The target is the B5 domain of the phenylalanine–tRNA ligase beta subunit from Staphylococcus haemolyticus: SFVTPIDITAEKVNKTIGFNLSNDEIQSIFRQLGFETTLKGETLTVNVPSRRKDITIKEDLIEEVARIYGYDEIPS

The starting binder is an antibody Fv, numbered sequentially along each chain: VH: QVQLVQSGAEVKKPGSSVKVSCKASGGTLSTDAISWVRQAPGQGLEYLGYITLIVIRARYNQKFKGRVTITADKSTSTAYMELSSLRSEDTAVYYCARASLRYGDDDGLDYWGQGTMVTVSS VL: DVVMTQSPLSLPVTLGQPASISCRSSQSLVYRHGETLLYWFQQRPGQSPRRLIYKVSNRDSGVPDRFSGSGSGTDFTLKISRVEAEDVGVYYCMQSLLNRPTFGQGTKLEIK

A model of the two together, with the target as the first chain:
Amino acid sequence: SFVTPIDITAEKVNKTIGFNLSNDEIQSIFRQLGFETTLKGETLTVNVPSRRKDITIKEDLIEEVARIYGYDEIPS
Amino acid sequence: QVQLVQSGAEVKKPGSSVKVSCKASGGTLSTDAISWVRQAPGQGLEYLGYITLIVIRARYNQKFKGRVTITADKSTSTAYMELSSLRSEDTAVYYCARASLRYGDDDGLDYWGQGTMVTVSS
Amino acid sequence: DVVMTQSPLSLPVTLGQPASISCRSSQSLVYRHGETLLYWFQQRPGQSPRRLIYKVSNRDSGVPDRFSGSGSGTDFTLKISRVEAEDVGVYYCMQSLLNRPTFGQGTKLEIK
């Protein structure tokens, strides 16, 4: 398989889902999911395996972070 | 096949605490969530909370927040649930169940432990 | 929290006849990309719950094809085309939005 790189920033992640995660924490989540992840400046590049058809845009990655880390409250 | 083996039955007095363990074997829990669900005699299933083993973070049903503590030891593939300030209405079978967080899997509690009976009586 | 409501709560069935169990959620269970996070469990007497159906209609490995799930949005159904003696037990629906599952009250299936 090949991978699809998707760029995100911790700022965008945290603003979208209301967390205060570090780059290290976000990278650790993705790496434990089996996604190769690199940081250059403030940009995280996440290499998504082609078998993850549900992850095609950065918003999908952000939802993965939310799913793994856990919301404090369930949005309505 | 993943198997979840729980610690044995316990009899406890009101006001005390109980800690139930849930050990995974035949696979890995490193990319899983472990949920705790209880069932009082003759009653339905009641969710207590879960812990994700990727980040070792617990989340709780609001009903039990403050009395339940869920932890995990990734190196031994074991999760724990501790319930404090026990009352007679906490008498129940306590189950652990896992949901895979791996790609392509779902989060729907596909493997369950055998259950741990906790009896709270004076 | 998402409230899950099952009906009937008691379901006596003659061997070989069909059975149908309804489950309704207080809000839509549709998640991103159209997936619907609704699950069905069977609990035989004296045993742990066992998952039968995941994401509305997908049977787990080893689940007989007489079990089927259907539904969308907030309304879901578990059907057993021909009830066998081994089907006795309590059936639960569950939703798992945001890893915060909630269960229906359960439906006790009995052979009459």

Everything said here about structures and binding comes from computed predictions, not measurements.

We begin with serine in place of heavy Thr52, arginine in place of light Leu98 and glycine in place of light Asn99. Predicted binding is essentially unchanged, so the starting design remains the running best. Serine keeps threonine's hydrogen bond to the backbone of target Ile68. Arginine still rests on target Tyr71 but lets go of Ile74 and Pro75, and glycine loses a bond to the target's Arg67 backbone. New hydrogen bonds elsewhere may compensate.

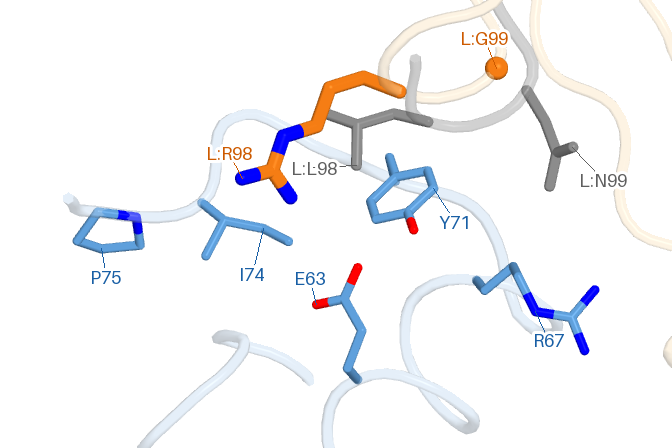
Arginine and glycine at light 98 and 99 near target Arg67, Tyr71 and Ile74, with old side chains gray, new ones orange and target residues blue. Only one of the repeated predictions is pictured each time, with dashes for its possible hydrogen bonds; a bond that most other predictions lack is treated as absent in the text.

Next come asparagine in place of Thr52, leucine in place of Ile54, lysine in place of Arg57 and serine in place of Asp105, all heavy. This probably impairs predicted binding, and we set it aside. Leucine loses packing on target Ile29 and a hydrogen bond to Gln32, while lysine holds the side chain of target Tyr69 but no longer its backbone. A looser grip on these helices may be the cost.

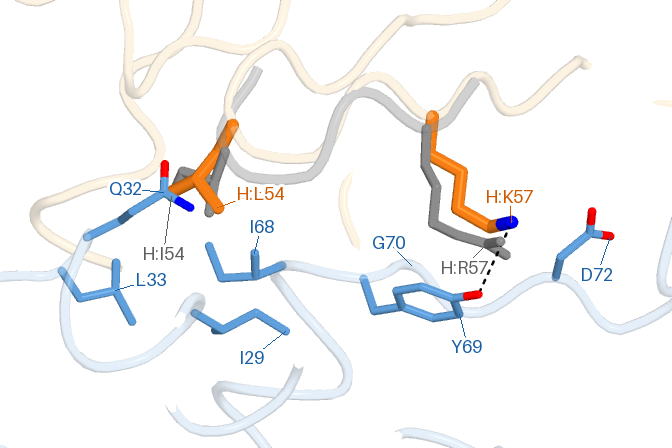
Leucine and lysine at heavy 54 and 57, with target Ile29, Gln32, Ile68 and Tyr69.

Now take serine in place of heavy Ile54 and glutamine in place of heavy Tyr103. The pair is predicted to impair binding severely and is dropped. Isoleucine lay against target Ile29, Gln32 and Ile68, and tyrosine against target Arg51 and Arg52. Smaller polar side chains plausibly cover these surfaces poorly, but the binder cannot be placed reliably enough to tell.

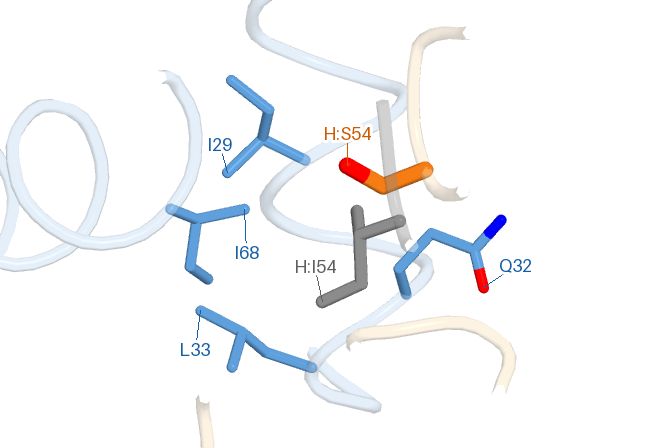
Serine at heavy 54, with target Ile29, Gln32, Leu33 and Ile68.

On the light chain, we try valine in place of Leu29, asparagine in place of Glu35 and arginine in place of Leu98. Modelled binding holds level, and the running best stands. The first two positions have no lasting target contact before or after. Arginine again keeps only target Tyr71, suggesting that leucine's packing on Ile74 and Pro75 is dispensable.

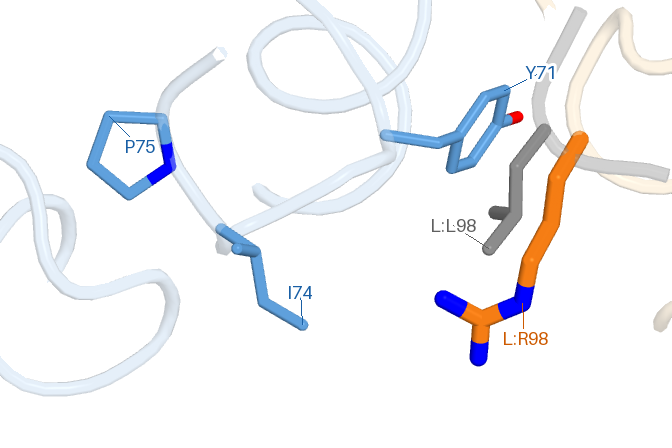
Arginine at light 98, with target Tyr71, Ile74 and Pro75.

The following step puts leucine in place of Ile54, glutamine in place of Arg57, glutamate in place of Ser100 and tryptophan in place of Tyr103, all heavy. Binding is predicted to stay much the same, and nothing is kept. Here leucine preserves the packing on target Ile29, Gln32 and Ile68. Glutamine leans on target Tyr69 without arginine's hydrogen bonds, and tryptophan retains target Arg51 but not Arg52. Packing may matter more here than individual bonds.

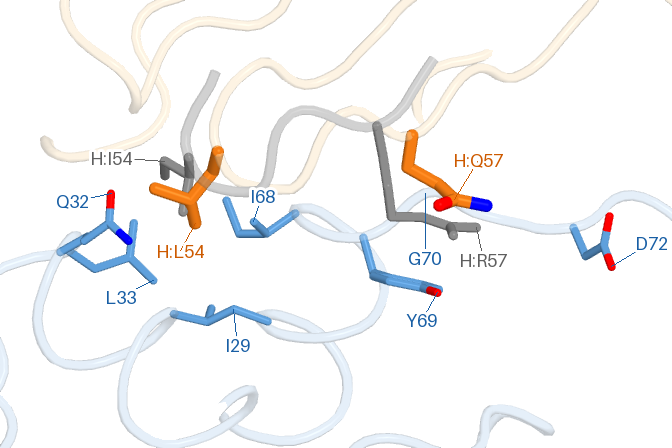
Leucine and glutamine at heavy 54 and 57, with target Ile29, Gln32, Ile68 and Tyr69.

What about asparagine in place of heavy Thr31, glycine in place of heavy Arg59 and asparagine in place of light Leu98? They are predicted to impair binding greatly, leaving no trustworthy pose, and are discarded. The arginine bonded to the backbone of target Gly70 and Tyr71 and formed a salt bridge with Asp72. Glycine has no side chain for that work, making it the main suspect, though it is not tested alone.

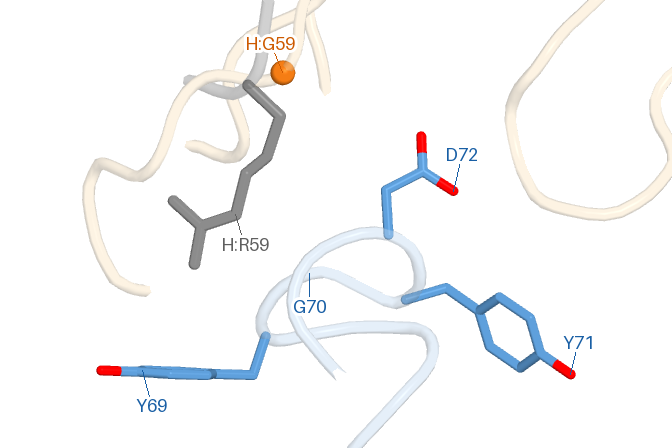
Glycine at heavy 59, with target Gly70, Tyr71 and Asp72.

Then we have phenylalanine in place of heavy Arg57, glutamate in place of heavy Tyr103 and histidine in place of light Arg32. Predicted binding is badly impaired, so we move on without them. The old residues held target Tyr69, the target's Arg51 and Arg52, and its acidic Asp54, Glu63 and Glu64, respectively. Histidine, short and mostly neutral, should suit those acids less well, but the new pose is too uncertain to assign blame.

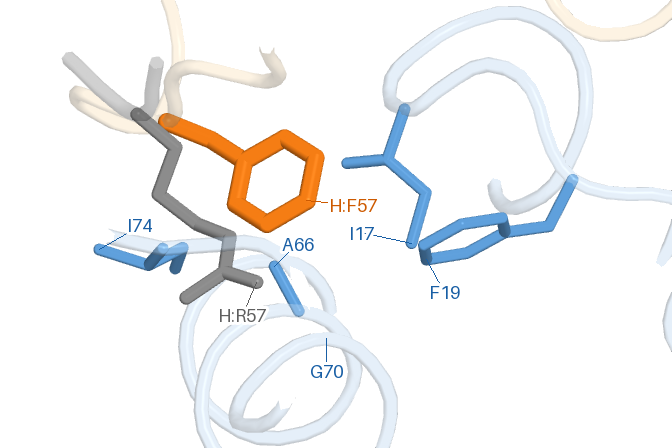
Phenylalanine at heavy 57 near target Ile17, Phe19 and Ile74, with the old binder laid onto the new pose.

Consider asparagine in place of heavy Thr52, phenylalanine in place of heavy Leu101 and glycine in place of light Leu98. They make little difference to computed binding and are not retained. Asparagine adds packing on target Ile68, and phenylalanine covers both Ile68 and Arg67, while glycine gives up all its predecessor's contacts. Gains and losses may cancel.

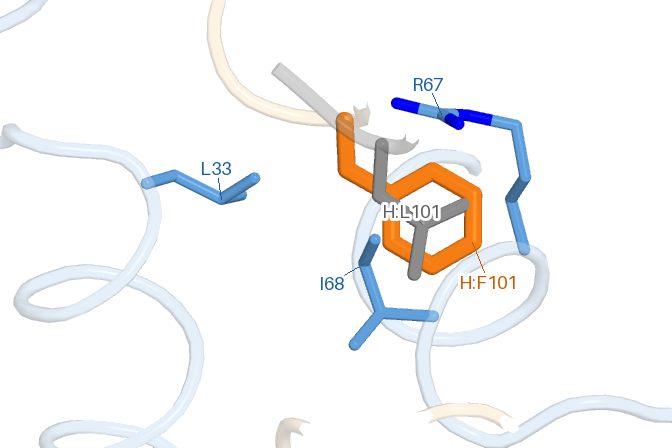
Phenylalanine at heavy 101, with target Leu33, Arg67 and Ile68.

With glycine in place of light Ser96 and leucine in place of light Asn99, predicted binding is probably impaired, and the running best stays. Light 96 has no steady contact either way. Leucine packs against target Arg67, where asparagine bonded to the backbone. Since glycine lost that bond earlier without apparent harm, the explanation may lie elsewhere, perhaps in the heavy chain's lost hydrogen bonds to target Gln32.

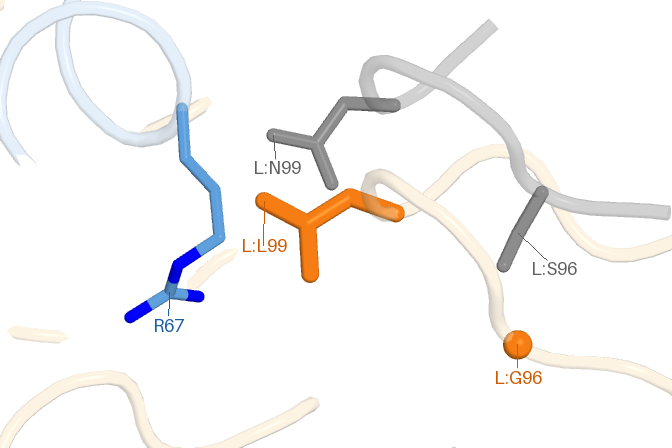
Glycine and leucine at light 96 and 99, with target Arg67.

Next are tyrosine in place of heavy Arg102 and isoleucine in place of light Glu35. This step is predicted to improve binding greatly and becomes the running best. Arginine had no stable partner, whereas tyrosine lies against target Leu33, Gly34 and Arg51 and hydrogen-bonds to Arg51. A neutral ring plausibly suits this partly nonpolar, partly positive patch better than another positive charge. Heavy Asp107 also gains a salt bridge to target Arg67. Light 35 stays off the target, so tyrosine is the likelier cause, although the swaps are never separated.

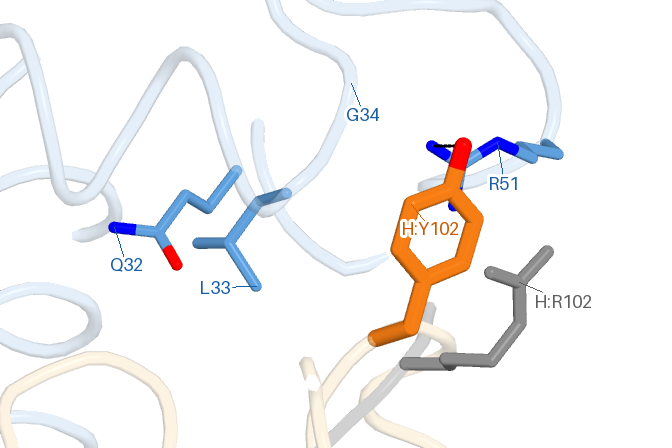
Tyrosine at heavy 102, with target Leu33, Gly34 and Arg51.

Onto that design go serine in place of heavy Thr52, glycine in place of heavy Ile56, proline in place of heavy Gly104 and alanine in place of light Asp60. Binding is predicted to improve, and all four are carried forward. Proline presses against target Arg52 and Arg67, which glycine only grazed, and may stiffen the loop. Serine restores the bond to the target's Ile68 backbone, which threonine had by now lost. The other two positions make no steady contact.

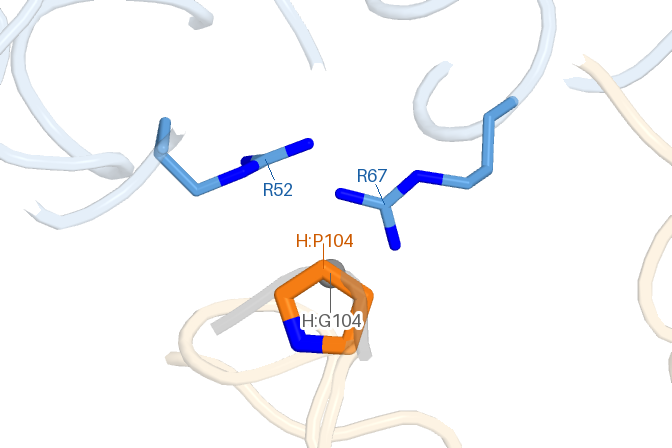
Proline at heavy 104, with target Arg52 and Arg67.

Now the heavy chain receives leucine in place of Tyr50, tryptophan in place of Ser52, leucine in place of Ile54 and glutamate in place of Pro104. These swaps are predicted to impair binding sharply and are rejected. Tryptophan spreads over target Gln32, Arg67 and Ile68, but the binder shifts, and heavy Val55 leaves target Ile29, Ile68 and Tyr69. Glutamate only brushes the surface where proline packed. Tryptophan may simply be too bulky for serine's spot.

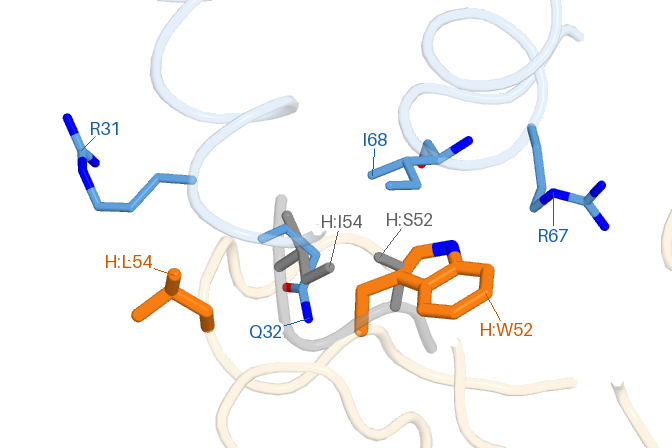
Tryptophan and leucine at heavy 52 and 54 near target Gln32, Arg67 and Ile68, with the old binder laid onto the new pose.

Another step tries glutamate in place of heavy Tyr102, glycine in place of heavy Pro104, aspartate in place of light Ala60 and glutamine in place of light Leu98. The prediction is a large impairment of binding, so the running best holds. Glutamate forms a salt bridge with target Arg51 but loses the ring's packing on Gln32, Gly34 and Arg51, while glycine and glutamine fall out of contact. Charge pairing apparently cannot repay so much lost packing.

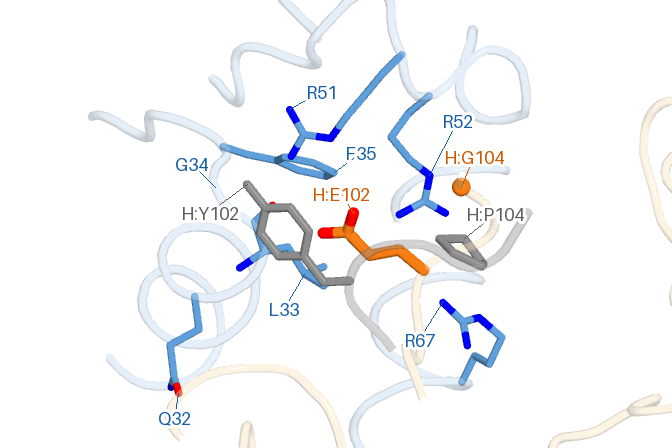
Glutamate and glycine at heavy 102 and 104, with target Leu33, Arg51, Arg52 and Arg67.

Back on the light chain, take leucine in place of Val30, alanine in place of Val56, arginine in place of Leu98 and glycine in place of Asn99. Expected binding hardly moves, and none is adopted. The first two have no regular contact. Arginine keeps target Ile74 but not Tyr71, and glycine loses the bond to target Arg67, so this loop again looks tolerant.

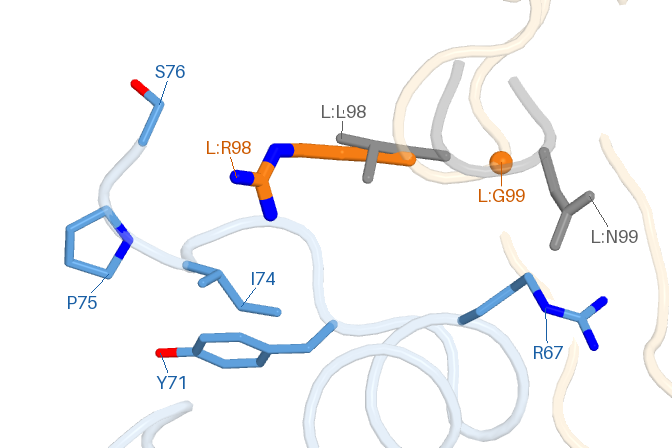
Arginine and glycine at light 98 and 99, with target Arg67, Tyr71 and Ile74.

Then come phenylalanine in place of heavy Leu29, leucine in place of light Val30 and aspartate in place of light Ser96. Together they are predicted to improve binding slightly, and they join the running best. None steadily touches the target before or after, and heavy Lys74 loses a hydrogen bond to target Gln32, so the contacts do not explain the gain.

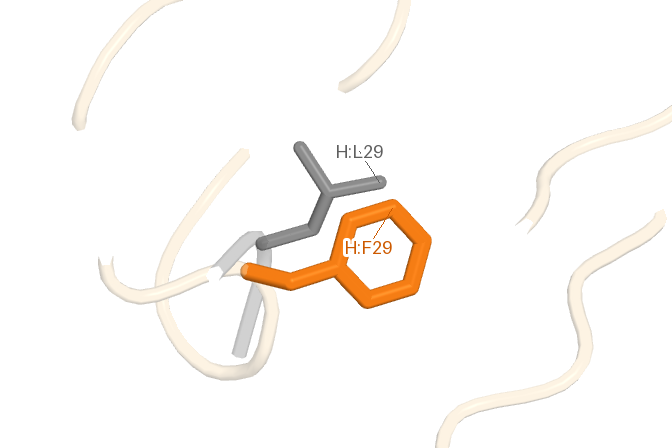
Phenylalanine at heavy 29, with no target residue near enough to draw.

That design is the best overall, predicted to bind far better than the start, with a confidently modelled interface: VH: QVQLVQSGAEVKKPGSSVKVSCKASGGTFSTDAISWVRQAPGQGLEYLGYISLIVGRARYNQKFKGRVTITADKSTSTAYMELSSLRSEDTAVYYCARASLYYPDDDGLDYWGQGTMVTVSS VL: DVVMTQSPLSLPVTLGQPASISCRSSQSLLYRHGITLLYWFQQRPGQSPRRLIYKVSNRASGVPDRFSGSGSGTDFTLKISRVEAEDVGVYYCMQDLLNRPTFGQGTKLEIK

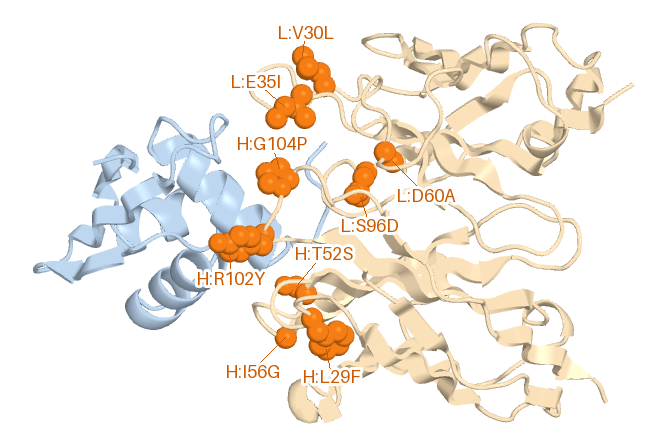
The whole final complex, target pale blue and binder pale orange, with side chains that differ from the start as orange spheres.

So what does this target want? The predictions favor tyrosine at heavy 102, against target Leu33, Gly34 and Arg51, and proline at heavy 104, against target Arg52, though each arrived with other swaps. They favor aliphatic side chains at heavy 54 and 55, over target Ile29 and Ile68, and a small hydrogen-bonding residue at heavy 52. Arginines at heavy 57 and 59 hold the target from Tyr69 to Asp72, while light Arg32 and His33 meet its acidic patch around Asp60. Light 98 and, less surely, light 99 leave room for variation.

The predictions argue against combinations that shrink heavy 54 or 59, crowd heavy 52, strip the rings from heavy 102 to 104, or remove the positive charge at light 32.